# A nanobody against a DUF2218 domain: reading the interface one swap at a time

The residue to watch here is an arginine. It sits on a helix of the target, amid histidines and phenylalanines, and side chains from several parts of the binder converge on it. It is positively charged, but its long side chain also offers a flat surface to pack against, so a binder can approach it in more than one way.

The target is a DUF2218 domain-containing protein from Roseobacteraceae, and the binder is a nanobody, a single antibody domain that reaches its target mainly through three loops, CDR1, CDR2 and CDR3. The structures and binding outcomes below are all computed estimates drawn from predicted interfaces; none has been measured, and whether any design really binds is unknown.

Target sequence: MFTSTAKFTTQRASGYLQQLCKHFAHKIEVQFDATSGLITFPFGQCVLAAEDGVLEFTVSGETQADLTQTRRVIASHFERFAFREHPKLDWQPVVSA

Starting nanobody sequence: DVQLQESGGGSVQAGGSLTLSCTASGLDPSLYDMGWYRQAPGKERELIATIYSEGKIGYKDSVQGRFIITRDNTGDNTKSTVTLQMNRLKPEDTAVYYCNTLALLSDIETWGQGTRVTVSS

In silico complex, binder last:
Amino acid sequence: MFTSTAKFTTQRASGYLQQLCKHFAHKIEVQFDATSGLITFPFGQCVLAAEDGVLEFTVSGETQADLTQTRRVIASHFERFAFREHPKLDWQPVVSA
Amino acid sequence: DVQLQESGGGSVQAGGSLTLSCTASGLDPSLYDMGWYRQAPGKERELIATIYSEGKIGYKDSVQGRFIITRDNTGDNTKSTVTLQMNRLKPEDTAVYYCNTLALLSDIETWGQGTRVTVSS
């Protein structure tokens, strides 16, 4: 199991969390509320948290390739939603369990 | 693989209207977002309108209220056509306009060849 985390500071943290979760929910399993989310991809997972003006992403995969895929998918779709803020996610080093 | 076919564009006087069209094929339309980017001379390509696979719409502030994006899926759910109706055009809207898709479960994008729009003052 490999994981990686990123944070993005924004006043729209809850709004982006809910928008991103709703976007994926029409095709894959997603659970969310205003402050937390879980997106289950075929290749990995993303846990989202929105608190105190910070949107946090924690992505995981069984292999490094799965982690990379999950990270790329989350980043590309979030960046399209948040394009007005020109987001750049700063991913922490990959952690192995 | 998604294939794109663009049409529309051309020259118009300020205040006029144009319609761009783009048809995507080769993948279930519910599995990709579609949208329009534009690139003005000397500028970077920018996202101006998008319609997501679930139907939600987004616009850049500078086109909000003037441009209308719509999406129609046809051919037994094998093709998706997006239309960008551009109203009250301004010289600042002069650019090459590109149709784009983003796959829902990947970061794969497909780009059209570009369609020139010229708005004269």
């Amino acid at each position: 199991m490999f994981t990686s985390t990123a944070k993005f500071t924004t006043q729209r943290a809850s709004g982006y969390l809910q928008q991103l979760c709703k976007h994926f929910a029409h095709k894959i399993e997603v659970q969310f509320d205003a402050t937390s989310g879980l997106i289950t991809f075929p290749f990995g997972q993303c846990v989202l948290a929105a608190e105190d003006g910070v949107l946090e992403f924690t992505v995981s995969g069984e292999t490094q390739a799965d982690l990379t895929q999950t990270r790329r998918v989350i980043a590309s779709h979030f960046e399209r939603f948040a394009f007005r803020e020109h987001p750049k996610l700063d991913w922490q080093p990959v952690v192995s369990a | 693989d998604v294939q794109l076919q663009e049409s529309g564009g051309g020259s118009v006087q300020a205040g006029g209207s144009l319609t761009l069209s783009c048809t995507a094929s080769g993948l279930d339309p519910s599995l990709y977002d579609m949208g329009w980017y534009r690139q003005a001379p000397g500028k970077e390509r920018e996202l101006i309108a998008t319609i997501y696979s679930e139907g939600k719409i987004g616009y850049k502030d500078s086109v909000q209220g003037r441009f209308i994006i719509t999406r129609d899926n046809t051919g037994d759910n094998t093709k998706s056509t997006v239309t960008l109706q551009m109203n009250r055009l301004k010289p600042e809207d002069t650019a090459v306009y590109y149709c784009n898709t983003l796959a829902l479960l990947s970061d794969i994008e497909t780009w059209g060849q570009g369609t020139r729009v010229t708005v004269s003052s």

Residues are counted straight along each chain, not by an antibody numbering scheme. The arginine is Arg80 of the target. In the starting model, the binder's Tyr37 and Asn100 hydrogen-bond to it, Glu109 forms a salt bridge with it, and Tyr52 and Leu102 pack against it. Nearby, the binder's Leu104 lies on target residues His23, Phe24 and Lys27, while Leu105 covers Ile28 and Phe41. At another edge, the binder's Asp61 pairs with the target's Arg84.

Each candidate below carries one or two swaps and is compared with the parent, meaning the best design so far.

## Asp33 to Thr

The candidate with Asp33 to Thr is predicted to outperform the parent, and it becomes the new parent. Residue 33 is in CDR1. The aspartate only grazes the target's His23, His77 and Arg80, whereas the threonine packs on Arg80. The binder's Thr50 also gains a hydrogen bond to Arg80, while Glu109 loses its salt bridge there. A small, neutral side chain may simply fit this spot better than a charged one, though the lost salt bridge pulls the other way and the contacts explain the gain only in part.

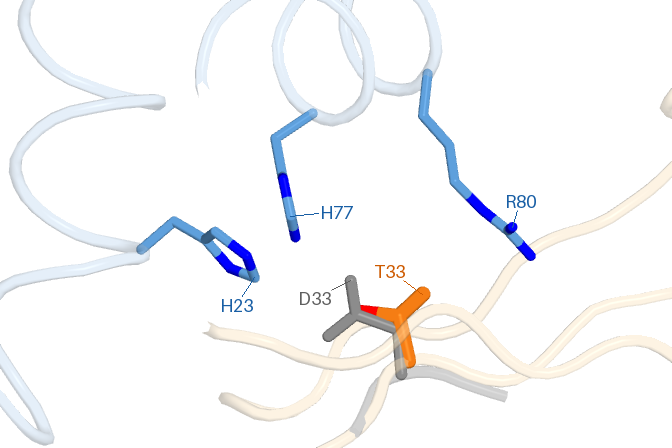
Close-up of Asp33 to Thr, with the old side chain in gray, the new one in orange and the target's His23, His77 and Arg80 in blue. In every panel, a dashed line is a polar contact in that particular model; only those that persist from model to model count as bonds in the text.

## Asn100 to Gln with Leu102 to Tyr

Given Asn100 to Gln and Leu102 to Tyr, the model would expect binding that is greatly diminished, so the parent stays. Both residues are in CDR3. In the parent, Asn100 hydrogen-bonds to the target's Arg80, and Leu102 packs on Ser76, His77 and Arg80. The model finds no placement for this candidate that can be trusted, so its new contacts can't be read. Both new side chains are larger, and crowding is a plausible cause, but the pair can't be separated.

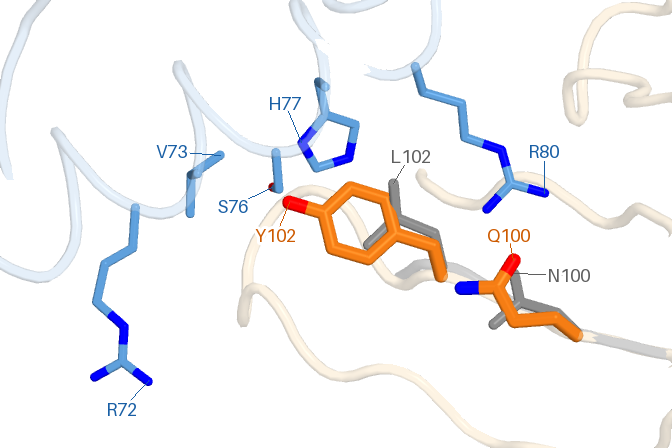
Asn100 to Gln and Leu102 to Tyr, laid onto the parent's pose beside the target's Arg72, Val73, Ser76, His77 and Arg80.

## Met34 to Asp

Predicted binding by the Met34 to Asp candidate trails that of the parent by a wide margin, and the parent is kept. Met34, in CDR1, makes only marginal contact with the target's Arg80, and the aspartate makes no lasting contact at all. Around it, the binder's Tyr37 gains a hydrogen bond to Arg80 and Glu109 a salt bridge, while Thr50 loses its hydrogen bond. Those contacts don't explain so large a drop. The likelier cost is within the binder, where a charge replaces an apolar side chain.

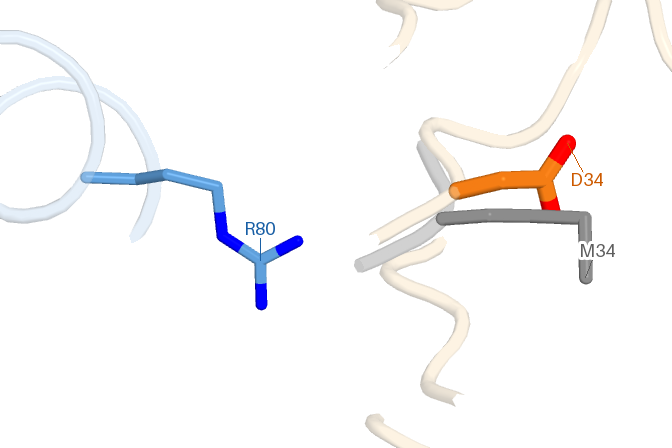
Close-up of Met34 to Asp near the target's Arg80.

## Asp107 to Phe

The Asp107 to Phe candidate's predicted binding falls far below the parent's, and the parent carries on. Asp107, in CDR3, rests against the target's Arg72, an acidic side chain beside a basic one. With phenylalanine there, the model reaches no reliable placement. The swap removes a charge that suits Arg72 and adds considerable bulk; either could be responsible.

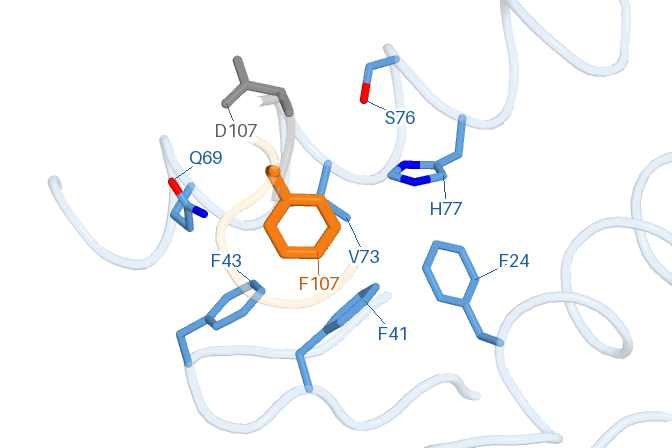
Asp107 to Phe, laid onto the parent's pose beside the target's Phe24, Phe41, Phe43, Gln69, Val73, Ser76 and His77.

## Leu102 to Arg

Judged against the parent, the Leu102 to Arg candidate's hold on the target is predicted to be much looser, so the parent is unchanged. This swap tests position 102 alone. The parent's leucine packs on the target's Ser76, His77 and Arg80. The arginine leaves the model without a dependable pose. A second positive charge brought close to Arg80 would be expected to repel it, and the longer side chain also needs more room.

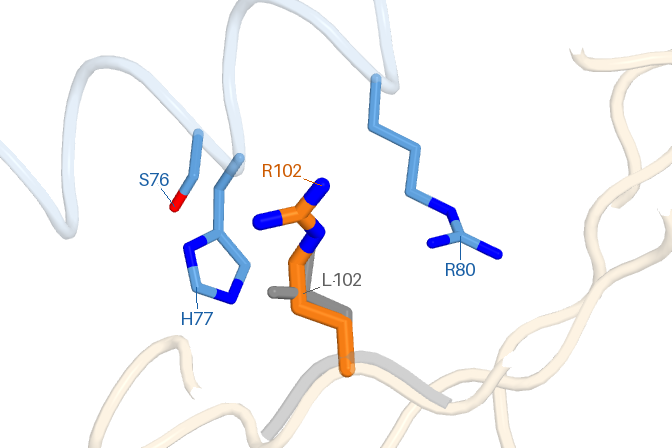
Leu102 to Arg, laid onto the parent's pose beside the target's Ser76, His77 and Arg80.

## Ala103 to Asp with Ser106 to Leu

The candidate with Ala103 to Asp and Ser106 to Leu is predicted to underperform the parent badly, and the parent stands. In the parent, the backbone of Ala103 hydrogen-bonds to the target's His77, while Ser106 lightly touches Gln69, Val73, Ser76 and His77. In the candidate the binder settles in a different pose, and neither new residue keeps a steady contact. Leucine may be too large for the space serine occupies, but the two swaps came together and neither can be blamed alone.

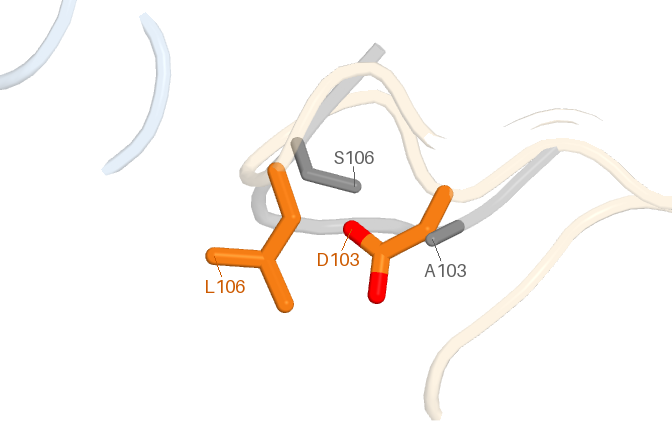
Close-up of Ala103 to Asp and Ser106 to Leu in the candidate's pose, with the old binder laid over it and no target residue near enough to be drawn.

## Leu104 to Arg with Ser106 to Arg

Given Leu104 to Arg and Ser106 to Arg, the model would expect binding that is severely diminished, and the parent remains in place. The parent's Leu104 packs on the target's His23, Phe24, His26 and Lys27, and its backbone hydrogen-bonds to His77. Ser106 makes only light contact next door. No trustworthy pose emerges for the candidate. Two added positive charges, one of them replacing an apolar side chain close to Lys27, are a likely burden, though their shares are unknown.

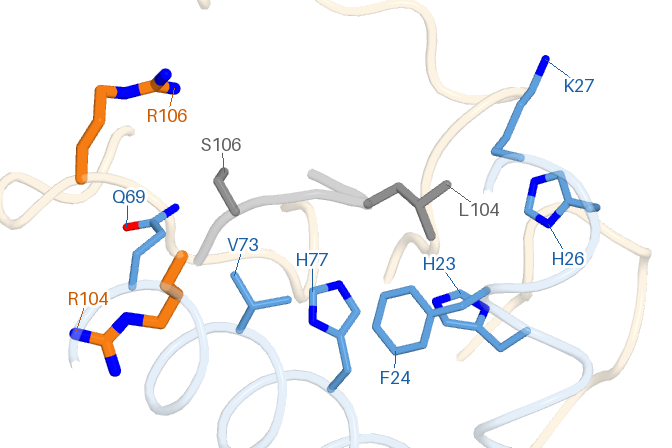
Leu104 to Arg and Ser106 to Arg, laid onto the parent's pose beside the target's His23, Phe24, His26, Lys27, Gln69, Val73 and His77.

## Tyr52 to Phe with Lys56 to Leu

Predicted binding by the candidate with Tyr52 to Phe and Lys56 to Leu surpasses that of the parent, and this candidate takes over as parent. Both positions are in CDR2. Tyr52 packs on the target's His23, Arg80 and Phe81, and its side chain hydrogen-bonds to the backbone of Arg80. Phe52 gives up that bond but still packs on Arg80 and Phe81. Lys56 packs on Gln19 alone, whereas Leu56 covers both Gln19 and Phe81.

Elsewhere, the binder's Tyr37 gains a hydrogen bond to Arg80, and Leu105 reaches Phe24. Thr50 now packs on Arg80 instead of hydrogen-bonding to it, Thr33 no longer packs there, and Glu54 no longer packs on His26. More apolar contact with Phe81 is a reasonable explanation, but the swaps aren't tested apart.

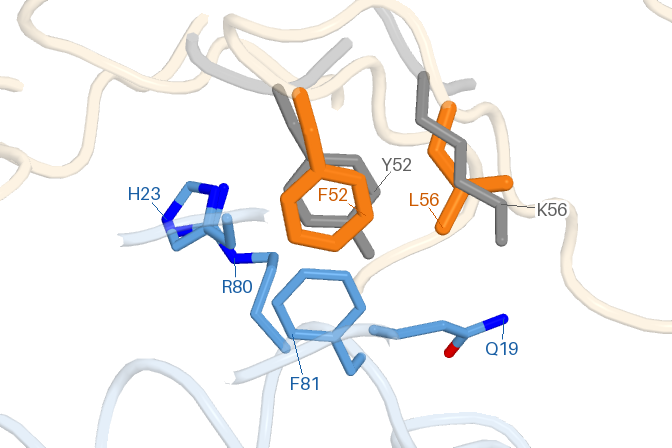
Close-up of Tyr52 to Phe and Lys56 to Leu beside the target's Gln19, His23, Arg80 and Phe81.

## Thr33 to Arg with Leu104 to Val

The predicted binding of the candidate with Thr33 to Arg and Leu104 to Val falls far short of the parent's, and the parent is retained. Thr33 now touches the target's His23 and Arg80 only lightly; Leu104 still packs on His23, Phe24, His26 and Lys27. The candidate gives no pose worth interpreting. Arginine at 33 would put like charge near Arg80, and valine at 104 is shorter than leucine. The first seems the heavier cost, but the pair can't settle it.

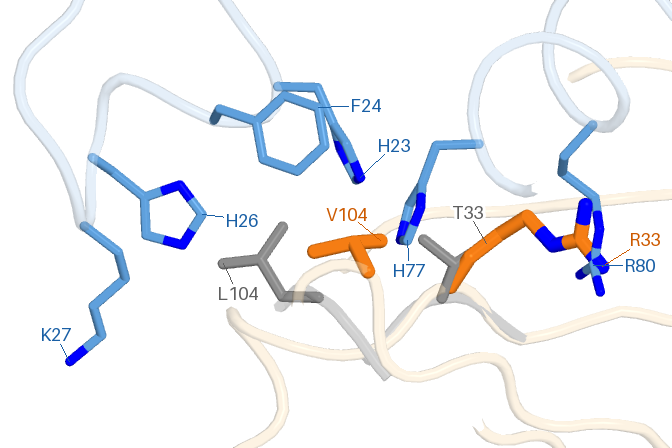
Thr33 to Arg and Leu104 to Val, laid onto the parent's pose beside the target's His23, Phe24, His26, Lys27, His77 and Arg80.

## Gly35 to Arg

Judged against the parent, the Gly35 to Arg candidate's hold on the target is predicted to be far looser, so nothing is carried forward. Gly35, in CDR1, has no side chain and comes only marginally near the target's Arg80. With arginine there, the model can't place the binder reliably. A long, positively charged side chain now has to fit where there was none, near another arginine, and both size and charge probably count against it.

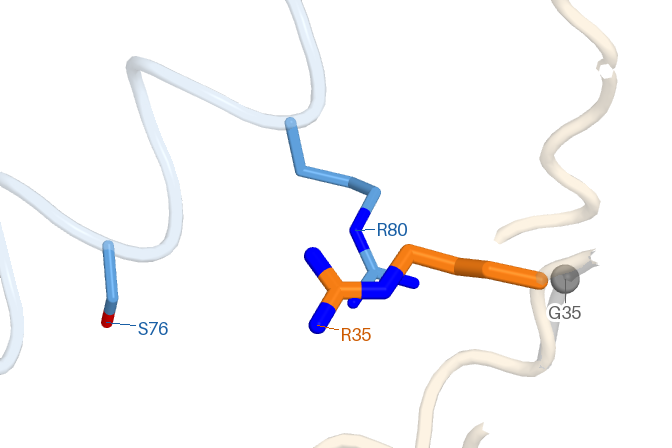
Gly35 to Arg, laid onto the parent's pose beside the target's Ser76 and Arg80.

## Leu104 to Ser

The Leu104 to Ser candidate is predicted to underperform the parent, which stays as it was. The parent's leucine packs on the target's His23, Phe24, His26 and Lys27. Serine keeps only the Lys27 packing, along with the backbone hydrogen bond to His77. The binder's Leu105 picks up contact with Lys27 as Leu31 loses it. Since the backbone bond survives, the probable cost is the lost apolar side chain, which serine is too small and polar to replace.

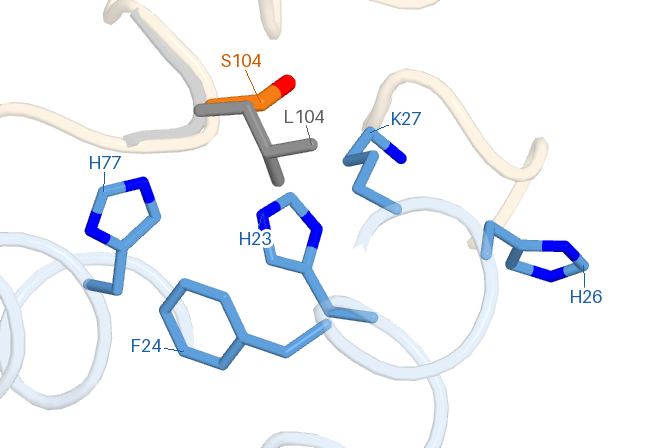
Close-up of Leu104 to Ser beside the target's His23, Phe24, His26, Lys27 and His77.

## Leu56 to Ile with Tyr59 to Phe

Given Leu56 to Ile and Tyr59 to Phe, the model would expect binding that is diminished, and the parent holds. Leu56 packs on the target's Gln19 and Phe81; Ile56 keeps Phe81 but loses Gln19. Position 59 lightly touches Phe83 and Arg84 with either side chain. The visible loss is therefore at 56, where isoleucine's different branching may suit the surface less well. The swap at 59 can't be ruled out as a contributor.

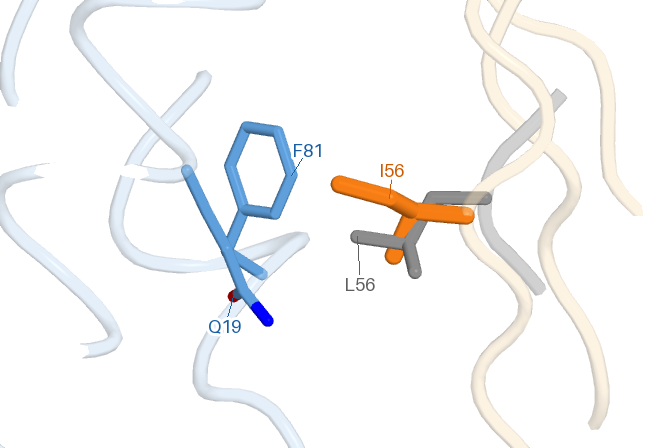
Close-up of Leu56 to Ile beside the target's Gln19 and Phe81.

## Asn100 to Ser

Predicted binding by the Asn100 to Ser candidate trails that of the parent, so the parent is kept. This time position 100 changes alone. Asn100 hydrogen-bonds to the target's Arg80; the serine only brushes it. The binder's Thr50 gains a hydrogen bond to Arg80, and Leu105 trades packing on Phe24 for packing on Pro42. Serine's shorter side chain probably can't replace the asparagine's bond, and the one gained by Thr50 doesn't appear to make up for it.

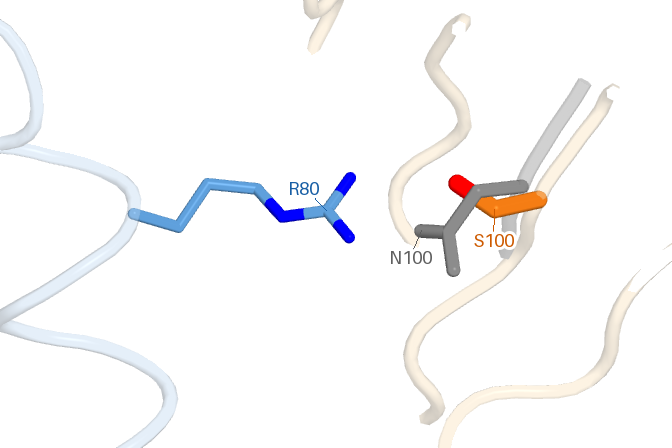
Close-up of Asn100 to Ser beside the target's Arg80.

## Gly58 to Lys with Ala103 to Arg

The predicted binding of the candidate with Gly58 to Lys and Ala103 to Arg is better than the parent's, and it becomes the new parent. Gly58, in CDR2, barely meets the target's Phe83. The lysine's side chain hydrogen-bonds to Gln19 and to the backbone of Phe81, and packs on Phe81. It also lies close to Arg12, a like charge that should count against it. Arg103 keeps the backbone hydrogen bond to His77 that Ala103 made, with no new side-chain contact evident.

Around them, the binder's Thr33 packs on Arg80 again, Glu54 on His26 and Lys60 on Phe83. Lys58's new contacts make it the more likely source of the gain, but no candidate isolates it.

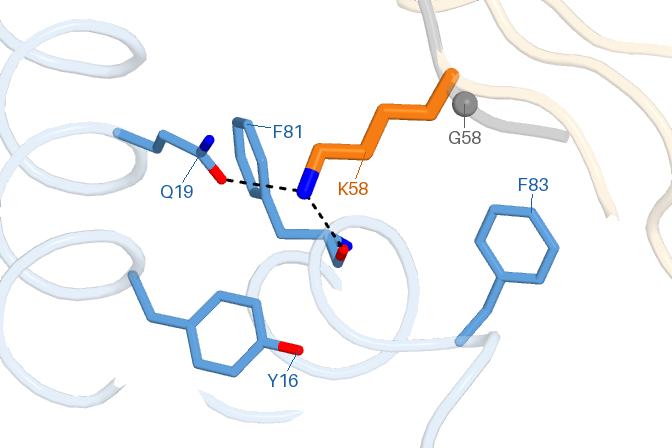
Close-up of Gly58 to Lys beside the target's Tyr16, Gln19, Phe81 and Phe83.

## Leu105 to Phe

Judged against the parent, the Leu105 to Phe candidate's hold on the target is predicted to be neither firmer nor looser, and the parent is left in place. Leu105, in CDR3, packs on the target's Phe24, Ile28, Phe41 and Pro42. Phe105 keeps the first three and exchanges Pro42 for Phe43. One apolar side chain replaces another on an apolar patch, which plausibly explains the even result.

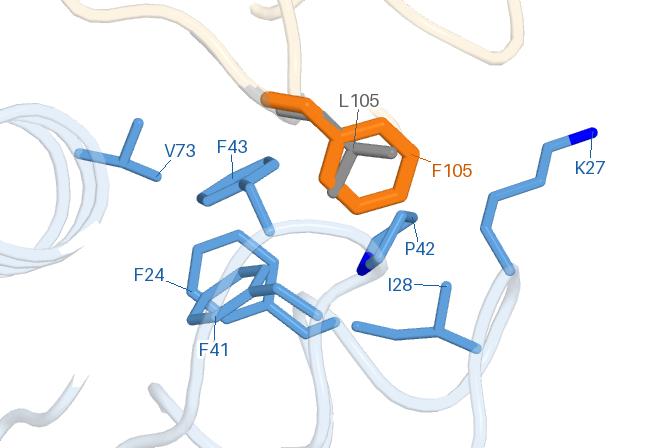
Close-up of Leu105 to Phe beside the target's Phe24, Lys27, Ile28, Phe41, Pro42, Phe43 and Val73.

## Glu109 to Arg

The Glu109 to Arg candidate is predicted to underperform the parent by a large margin, and the parent continues. Glu109, in CDR3, forms a salt bridge with the target's Arg80. Reversing its charge leaves the model with no convincing pose. The simplest inference is repulsion: an attractive pairing becomes two positive charges facing each other.

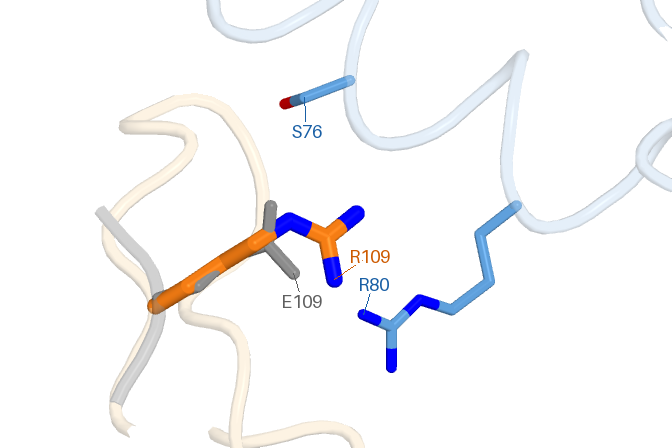
Glu109 to Arg, laid onto the parent's pose beside the target's Ser76 and Arg80.

## Phe52 to Glu

Given Phe52 to Glu, the model would expect binding that is much diminished, so the parent is unchanged. Phe52 packs on the target's His23, Arg80 and Phe81. Glu52 still packs on Phe81 and hydrogen-bonds to His23, but its packing on Arg80 is gone. The binder's Glu54 loses its own hydrogen bond to His23, and Lys60 its packing on Phe83. The new polar bond thus merely replaces an old one, while an aromatic surface is lost, which probably accounts for much of the drop.

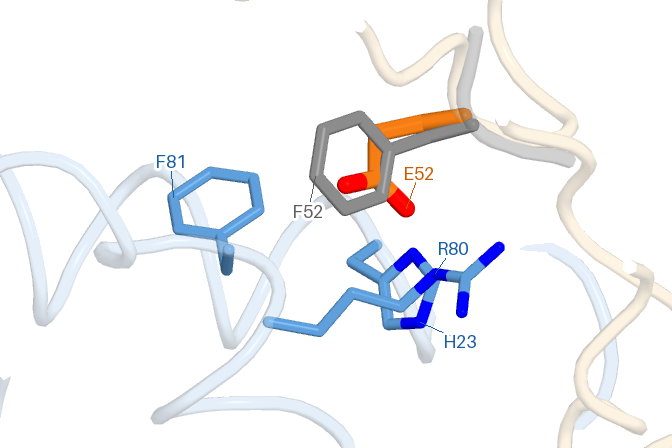
Close-up of Phe52 to Glu beside the target's His23, Arg80 and Phe81.

## Ser30 to Thr with Leu102 to Tyr

Predicted binding by the candidate with Ser30 to Thr and Leu102 to Tyr trails far behind that of the parent, which stays. Ser30, in CDR1, hydrogen-bonds to the target's Lys27, and Leu102 packs on His77 and Arg80. The candidate has no pose firm enough to show what replaces those contacts. Threonine adds little bulk to serine, whereas tyrosine is much larger than leucine, so crowding at 102 is the likelier trouble. It remains a suspicion, since both changed together.

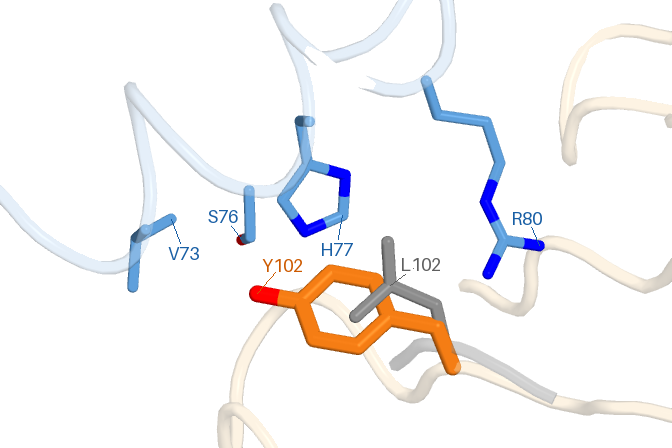
Leu102 to Tyr, laid onto the parent's pose beside the target's Val73, Ser76, His77 and Arg80.

## Glu109 to His

The Glu109 to His candidate's predicted binding parallels that of the parent, and the parent is not replaced. The glutamate's salt bridge with the target's Arg80 gives way to a light touch from histidine, and the binder's Glu54 loses its packing on His26. Those losses would suggest a weaker result, so the contacts don't explain the tie. Histidine is often uncharged, which may be why it avoids the penalty expected of an arginine here.

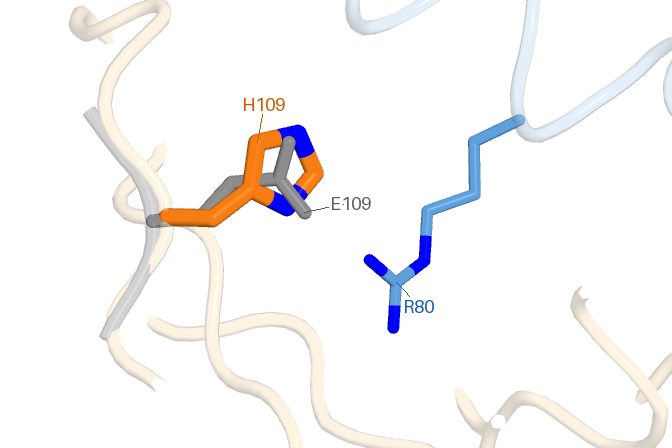
Close-up of Glu109 to His beside the target's Arg80.

## The best design

The best design is the parent that emerged from Gly58 to Lys with Ala103 to Arg. It differs from the start by Asp33 to Thr, Tyr52 to Phe, Lys56 to Leu, Gly58 to Lys and Ala103 to Arg. Its predicted binding is far better than that of the starting nanobody, and the model is confident of its interface.

Final nanobody sequence: DVQLQESGGGSVQAGGSLTLSCTASGLDPSLYTMGWYRQAPGKERELIATIFSEGLIKYKDSVQGRFIITRDNTGDNTKSTVTLQMNRLKPEDTAVYYCNTLRLLSDIETWGQGTRVTVSS

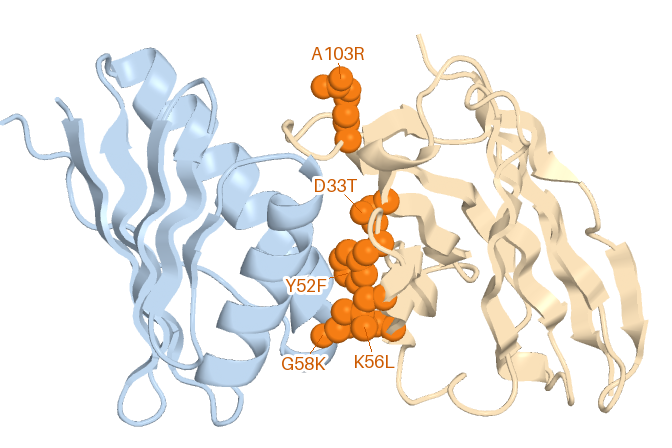
The whole final complex, with the target in pale blue, the binder in pale orange and the side chains that differ from the start as orange spheres.

## What this target wants from a binder

The predictions favor a binder that surrounds the target's Arg80 without bringing positive charge to it. Asn100 is worth keeping for its hydrogen bond, since serine alone is predicted to be worse. At 109, glutamate and histidine come out level, while arginine is heavily penalized. Position 33 favors a small, neutral threonine over aspartate; arginine fails there, though only in a pair. Gly35 and Met34 are best left alone.

Around that arginine, the favored side chains are largely apolar. Position 52 wants an aromatic: phenylalanine sits in the best design, though its edge over tyrosine was never separated from the change at 56, and glutamate does much worse. Leucine suits 102, where arginine fails alone and tyrosine fails in two different pairs. Leucine also suits 104, where serine is weaker. At 105, over the target's Phe24, Ile28 and Phe41, leucine and phenylalanine serve equally well.

At the CDR2 edge, the predictions favor Leu56 against the target's Gln19 and Phe81, and Lys58 bonding to the same two residues, with the caution that both arrived in pairs. Arg103 is tolerated in the best design, but its own contribution is unknown. Asp107 suits the target's Arg72, and phenylalanine is a poor substitute. Ser106 is safest as it is, since larger replacements fail, though only alongside other swaps.

The main things to avoid are extra positive charge near Arg80, bulk where the binder already fits closely, and polar side chains in place of those covering the apolar surface.